# A helical minibinder against a Catenibacterium HD domain protein

The surface this binder covered was a largely hydrophobic patch of helices, bordered by loops and polar side chains, on an HD domain-containing protein from Catenibacterium. Every structure and outcome here came from computational prediction, and none from a lab measurement.

Target sequence: MNVFSGHRIDPLHIKEEDIYLEDIAHALSLLCRGNGHIKYFYSVAQHSLNCAKEAQRRGYSKHVVLSCLFHDASETYMSDLITPIKKQMKEYQVIEDQLLETIFQAFHIQLRSI

Starting binder, 75 residues: MSARERRALVDGYGARAVALLKERLRRGEPIGEESAREIVREAFGSAGPKYRRMPRQVFDSVLFQVVAIDLLRNQ

Here is the predicted structure of the unmutated complex.
Amino acid sequence: MNVFSGHRIDPLHIKEEDIYLEDIAHALSLLCRGNGHIKYFYSVAQHSLNCAKEAQRRGYSKHVVLSCLFHDASETYMSDLITPIKKQMKEYQVIEDQLLETIFQAFHIQLRSI
Amino acid sequence: MSARERRALVDGYGARAVALLKERLRRGEPIGEESAREIVREAFGSAGPKYRRMPRQVFDSVLFQVVAIDLLRNQ
């Protein structure tokens, strides 16, 4: 697939060196929340920013705030499925989890605080 | 707007916003979502009248990057 930064990547074999912040920010700012059913456009980027803001307001660690900001970053490369449908697709969940892990590794974000 | 035009806007305002972020960090100011929004508004305001018609996506994209850069530098 061709990404916003102009790189060509294989979405089934994404490596840390394939991941750029500008591609994530661009894609998430164009992806809508609510599967198109929210009355006004509400981007995944704006949602992610609001999640990070709430975590920061609650006094959570910078690691938790970062995790909130990036929690939907895999949607940059694979879009999103609503939870009831995604729960029926185990391979999709595995690929999504692996991709999110790779993204967190690229930015040196701990996936789990333990 | 074409993808090339959108990229050029994101890169240009992104560079301005990062410069303003660095200045606030040098002054020891806390960075939160509201402060990041102010930084991005200031960067876009320096573009003059065209700022008022900035696509929401460009704003969200630059804001996400500014917030991410601030948080990542402290890891």
């Amino acid at each position: 697939m061709n990404v916003f930064s102009g790189h060509r990547i294989d979405p089934l074999h994404i490596k840390e060196e394939d991941i750029y912040l500008e591609d994530i920010a661009h894609a998430l700012s164009l992806l809508c929340r609510g599967n198109g059913h929210i009355k006004y456009f509400y981007s995944v980027a704006q949602h992610s920013l609001n999640c990070a803001k709430e975590a920061q307001r609650r006094g959570y660690s910078k690691h938790v705030v970062l995790s909130c900001l990036f929690h939907d970053a895999s949607e940059t490369y694979m879009s999103d499925l609503i939870t009831p449908i995604k729960k029926q697709m185990k391979e999709y969940q595995v690929i999504e989890d692996q991709l999110l892990e790779t993204i967190f590794q690229a930015f040196h974000i701990q996936l789990r605080s333990i | 707007m074409s993808a090339r035009e959108r990229r050029a806007l994101v890169d240009g305002y992104g560079a301005r916003a990062v410069a303003l972020l660095k200045e606030r960090l040098r002054r020891g100011e806390p960075i939160g979502e509201e402060s990041a929004r102010e930084i991005v508004r200031e960067a876009f305001g320096s573009a003059g009248p065209k700022y008022r018609r900035m696509p929401r996506q460009v704003f969200d994209s630059v804001l996400f990057q500014v917030v991410a850069i601030d948080l990542l530098r402290n890891q």

The binder's third helix lay across the patch, while its first helix touched a loop at target F4. Each design was compared with the parent sequence, the best one up to that point. Mutated positions always belong to the binder.

## Design 1

The mutations were Q to E at position 57 and A to I at position 68. Q57 had hydrogen-bonded to target H26 and S29, and A68 had rested against target L21 and F70. In their presence, predicted binding was diminished. E57 kept a backbone hydrogen bond to S29 but lost H26, while I68 also reached target L69. Either the lost bond or crowding by isoleucine could have been responsible.

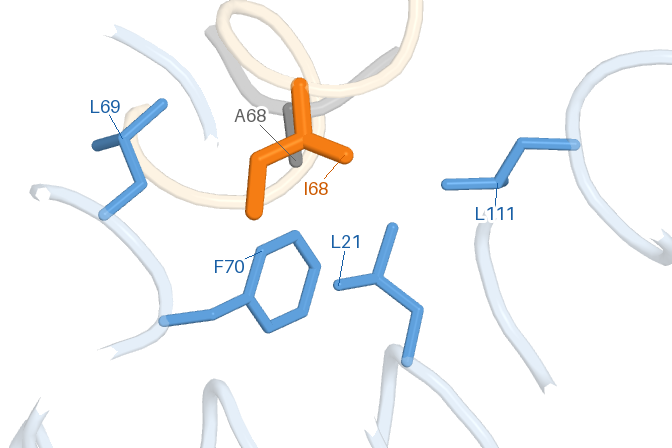
A to I at position 68 beside target L21, L69 and F70, with the old side chain gray, the new one orange and target residues blue. Each close-up shows one of several predicted models, with close polar atoms joined by dashes; a bond that most other predictions lack is treated as absent in the text.

## Design 2

This design combined R to Q at position 56, F to Y at position 64 and D to N at position 70. R56 had hydrogen-bonded to target Q46, D70 had no steady contact, and F64 had filled a pocket of target L21, I24, A25, L28, A45 and L69. The combination improved predicted binding and became the parent sequence.

Y64 kept that packing and added a hydrogen bond to the backbone of target L69, whereas Q56 and N70 made no lasting contact. A hydroxyl finding a partner within a greasy pocket was a plausible explanation, though the three mutations were not separated.

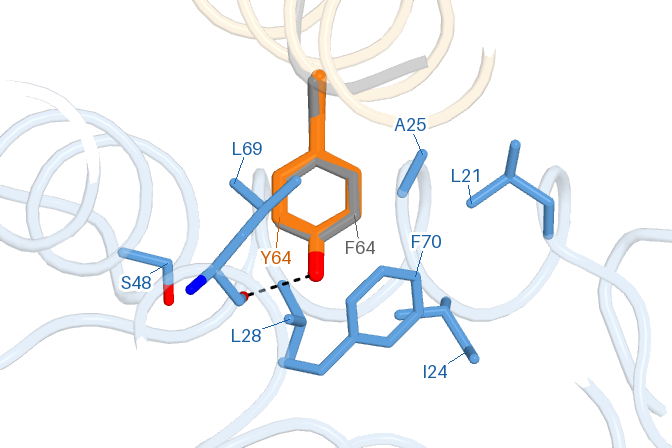
F to Y at position 64 among target L21, I24, A25, L28 and L69.

## Design 3

The binder was altered by G to A at position 48, in a loop, and R to L at position 53, in the third helix. Neither original residue had steadily touched the target. The modelled grip loosened. The new residues made no steady contact either, so the contacts offered no explanation.

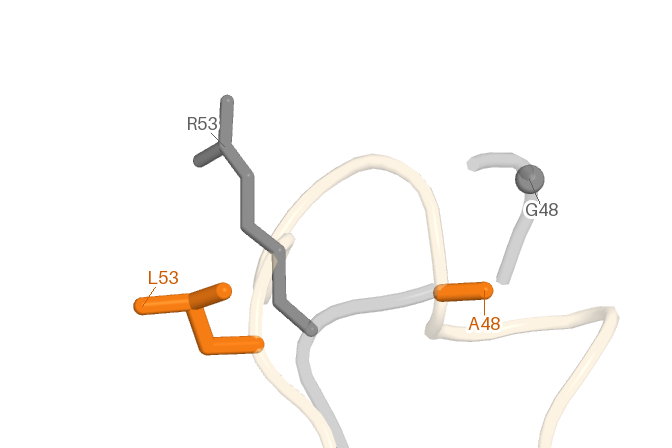
G to A at position 48 and R to L at position 53, with the old binder laid onto the new pose and no target residue close enough to draw.

## Design 4

Next came L to A at position 63 and Y to A at position 64, where leucine had packed against target L49 and tyrosine had filled the pocket. With both alanines, predicted binding fell sharply. A63 only grazed L49, and A64 only grazed target A25 and L49. Methyl groups presumably left too much hydrophobic surface uncovered.

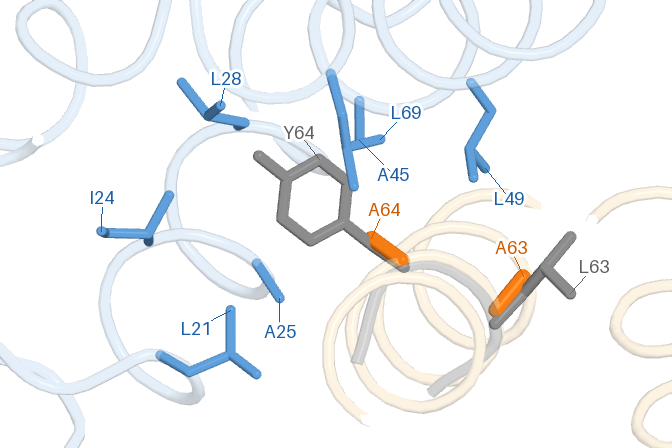
Alanine replacing binder L63 and Y64, near target L21, A25, L49 and L69.

## Design 5

The mutations were Q to Y at position 65 and N to E at position 74. Q65 had lain against target L21, E22 and A25, and N74 against target K62. The pair hardly moved predicted binding. Y65 kept the same neighbors and E74 formed a salt bridge with K62, while binder Y64 lost touch with L21. A salt bridge at the rim, competing with water, may have been worth little.

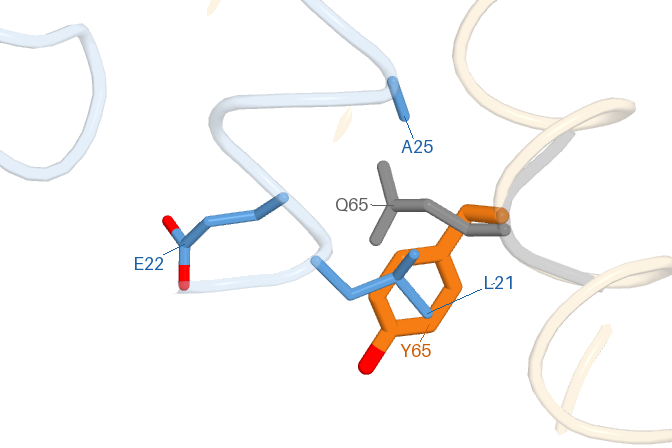
Q to Y at position 65 beside target L21, E22 and A25.

## Design 6

This design made R to Q at position 7 and Q to M at position 65. R7 had packed on target F4 and S5 and hydrogen-bonded to their backbones; Q65 had touched target L21, E22 and A25. The computed grip stayed about as it was. Q7 held on to F4 alone, and M65 kept the glutamine's neighbors, suggesting that position 65 did not need an amide.

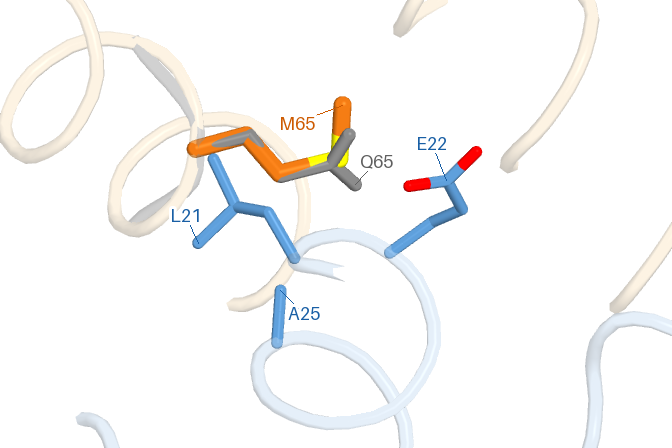
Q to M at position 65 against target L21, E22 and A25.

## Design 7

The mutations were Q to W at position 65, beside target L21, E22 and A25, and L to F at position 72, which had packed on target L66 and F107. In their presence, predicted binding weakened. W65 lost A25, while F72 gained target F70. One or both rings may have been too bulky to seat well.

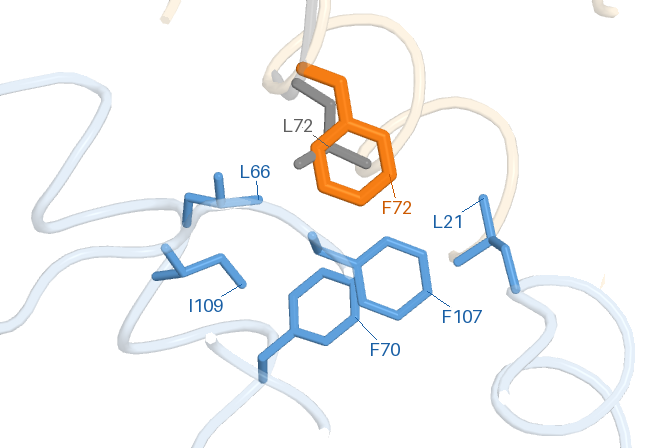
L to F at position 72 near target L66, F70 and F107.

## Design 8

This design paired E to A at position 33 with Y to P at position 64. E33, in the second helix, had formed a salt bridge with target K53, and Y64 had occupied the pocket. The pair badly impaired predicted binding. No reliable pose emerged, so new contacts could not be read. Proline was the likelier cause, since it removes the ring and disrupts helical hydrogen bonding.

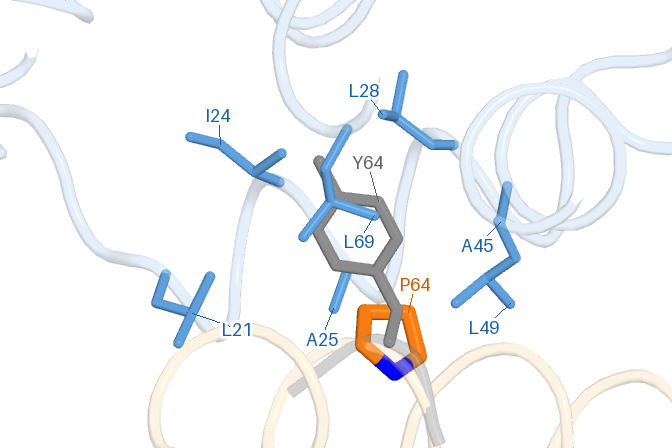
Y to P at position 64, laid onto the parent's pose, near target L21, A25, L28 and L69.

## Design 9

The binder was altered by R to Q at position 7 and Q to N at position 75. R7 had held target F4 and S5, while the terminal Q75 had only brushed target K62. The modelled grip was essentially unchanged. Q7 again kept F4, and N75 packed on target L66 and hydrogen-bonded to the backbones of target F107 and H108. Bonds from a chain end, often mobile, probably counted for little.

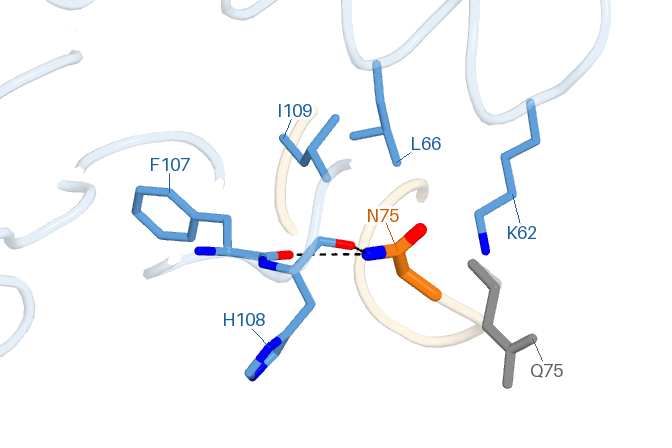
Q to N at position 75 near target K62, L66, F107 and H108.

## Design 10

The mutations were D to G at position 11, Y to F at position 64 and L to P at position 71. D11 had sat near the like-charged target E22, Y64 in the pocket, and L71 against target V65 and L66. With all three, predicted binding was greatly diminished. G11 made no steady contact, F64 filled the pocket without the hydrogen bond, and P71 lost V65. Glycine and proline may also have destabilized their helices.

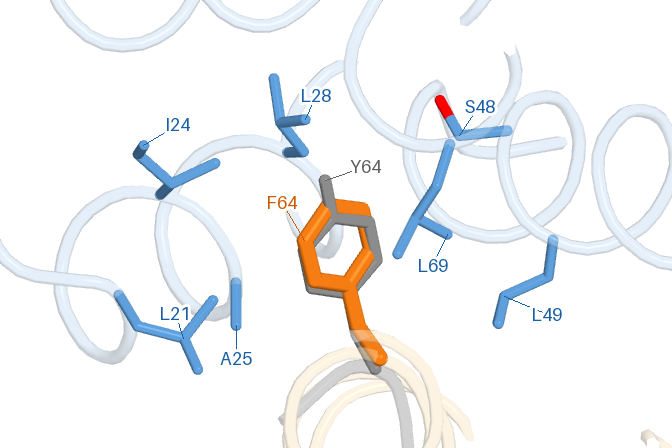
Y to F at position 64 among target L21, I24, L28 and L69.

## Design 11

This design combined G to A at position 48, which had no steady contact, with Y to F at position 64 in the pocket. The pair impaired predicted binding. A48 stayed clear of the target, and F64 added target F70 but could not hydrogen-bond to target L69. That fitted a useful role for the hydroxyl, though the loop mutation might have contributed.

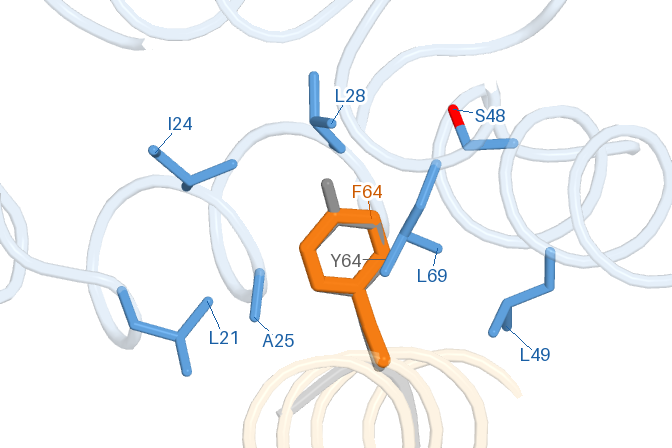
Y to F at position 64 beside target A25, L28, L49 and L69.

## Design 12

The binder was altered by R to L at position 7, which had bonded to target F4 and S5, and Y to W at position 64 in the pocket. The computed grip loosened. L7 touched F4 without hydrogen bonds. W64 kept a bond to the backbone of target L69 and also reached target L49 and F70. The larger ring may have strained the fit, or the loss at position 7 may have dominated.

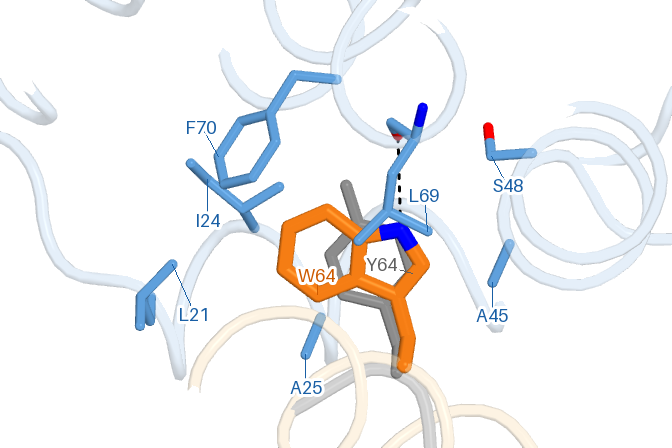
Y to W at position 64 among target L21, I24, A45, L69 and F70.

## Design 13

The mutations were R to M at position 7, L to S at position 71 and L to F at position 72. R7 had held target F4 and S5, L71 target V65 and L66, and L72 target L66 and F107. In their presence, predicted binding dropped steeply. The pose shifted, with M7 moving to target L30. F72 spread over more of the patch, but S71 made only glancing contacts. A small polar residue probably suited this hydrophobic spot poorly.

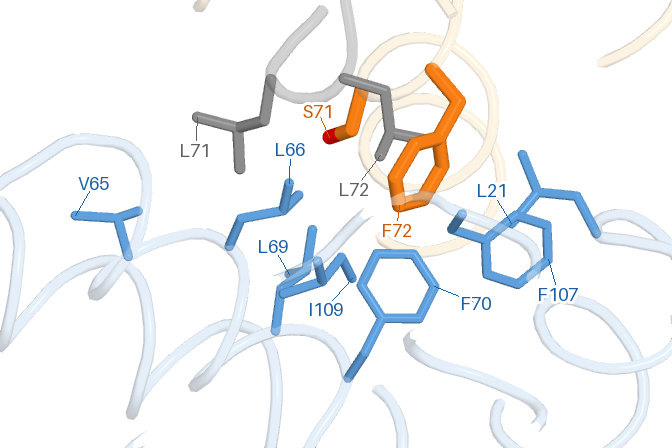
L to S at position 71 and L to F at position 72, near target V65, L66, F70 and F107.

## Design 14

This design made D to E at position 11, near target E22, and N to A at position 74, against target K62. The pair left predicted binding about the same. E11 had no steady contact, and A74 still touched K62. As with glutamate earlier, position 74 seemed undemanding.

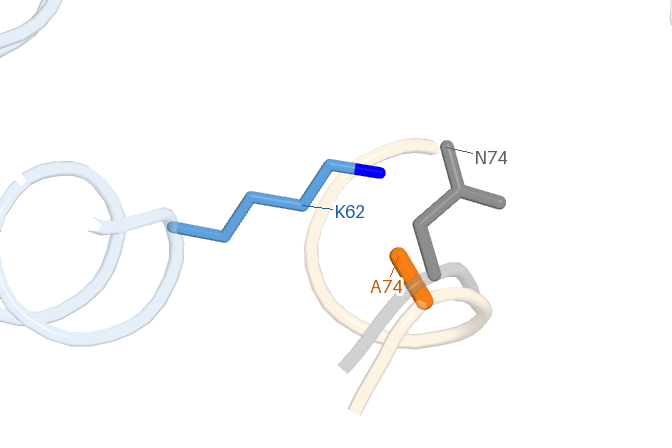
N to A at position 74 beside target K62.

## Design 15

The binder was altered by G to A at position 48 and P to Y at position 55, neither of which had steadily touched the target. The modelled grip tightened greatly, and this became the parent sequence.

Neither new residue made a steady contact, but the first helix changed partners. Binder R7 and V10 left target F4 for L30, and binder D11 hydrogen-bonded to target H26. Removing a proline may have steadied the third helix and changed how the bundle sat. The position 48 mutation had appeared in two designs predicted to be weaker, which pointed toward position 55, but that mutation was never tested alone.

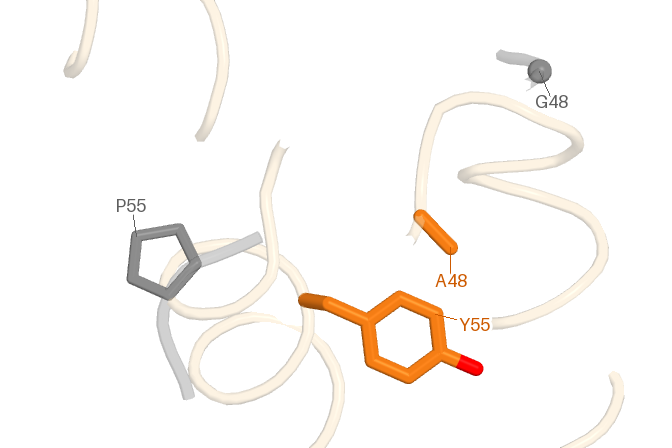
G to A at position 48 and P to Y at position 55, with the old binder laid onto the new pose and no target residue within drawing range.

## Design 16

The mutations were R to L at position 7 and R to E at position 53. In the new parent, these arginines had packed on target L30 and F41, respectively. With both replaced, predicted binding was diminished. Neither substitute kept a steady contact, and binder Q57 also lost F41. Arginine's long reach had probably helped cover this edge.

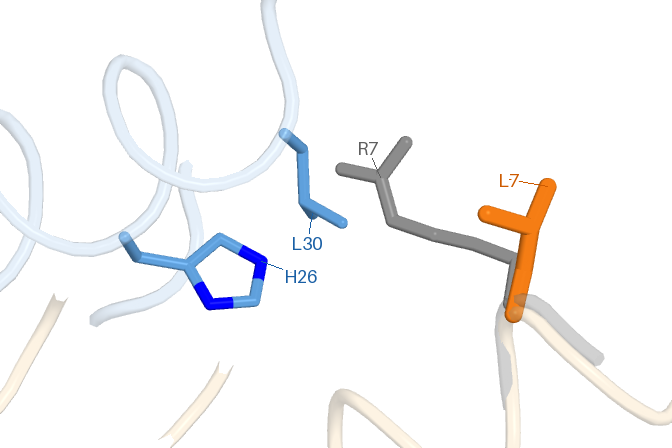
R to L at position 7 near target H26 and L30.

## Design 17

This design combined K to Q at position 22, S to V at position 61 and L to M at position 63. Binder K22 had formed a salt bridge with target E22, S61 had touched target A25 and bonded to the backbone of target H26, and L63 had packed on target L49. Together the mutations severely impaired predicted binding.

Q22 made only a hydrogen bond to E22, V61 packed without one, and M63 stayed on L49. Losing the charge pair and putting a branched residue into a close polar contact may both have mattered.

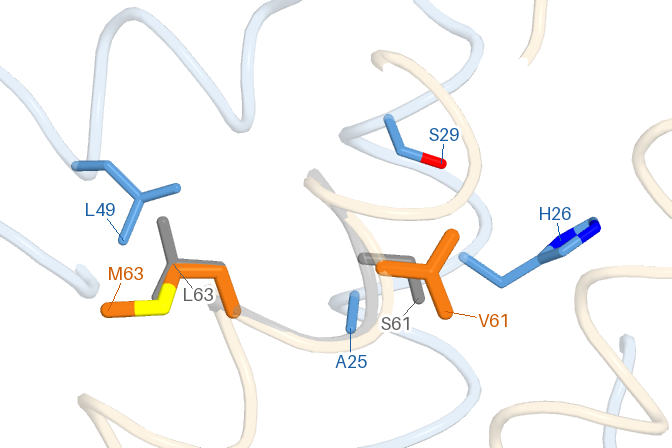
S to V at position 61 and L to M at position 63, near target A25, H26, S29 and L49.

## Design 18

The binder was altered by L to K at position 63, Q to D at position 65 and I to T at position 69. L63 had touched target L49, Q65 target L21, E22 and A25, and I69 target L21. The computed grip loosened markedly. K63 still reached L49, but D65 kept only L21, which T69 scarcely touched. Polar groups probably covered these leucines poorly, and D65 may have been repelled by E22.

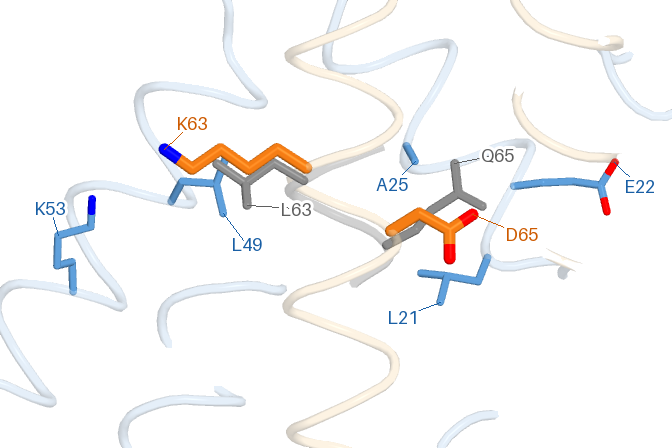
Q to D at position 65 and L to K at position 63, near target L21, E22, L49 and K53.

## What the target wanted

The best sequence was design 15, which retained the three mutations from design 2. It had a confidently modelled interface and was predicted to bind far better than the starting binder.

Final sequence: MSARERRALVDGYGARAVALLKERLRRGEPIGEESAREIVREAFGSAAPKYRRMYQQVFDSVLYQVVAINLLRNQ

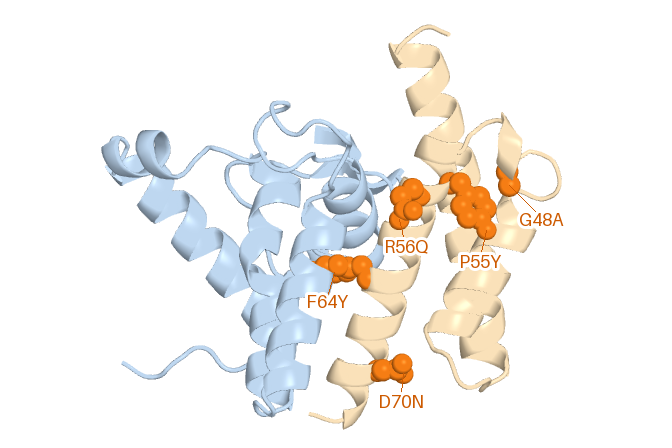
The final complex, with the target pale blue, the binder pale orange and side chains that differ from the start as orange spheres.

The predictions favored an unbroken third helix with tyrosine at position 64, filling the hydrophobic pocket and hydrogen-bonding to the backbone of target L69. Around it they favored aliphatic residues: binder L63 on target L49, A68 and I69 on target L21, and L71 and L72 on target L66. At the edges, the preferred design placed binder R7 on target L30, R53 on F41, K22 opposite E22, and Q57 and a small polar S61 within hydrogen-bonding reach. Position 65 accepted glutamine, methionine or tyrosine, and positions 74 and 75 tolerated the changes tried.

Because mutations came in groups, these preferences remained inferences. The predictions argued against proline in the third helix, shrinking or charging its hydrophobic face, oversized rings, and aspartate at position 65. Residues outside the interface also appeared to matter, possibly by shaping how the binder presented its helices.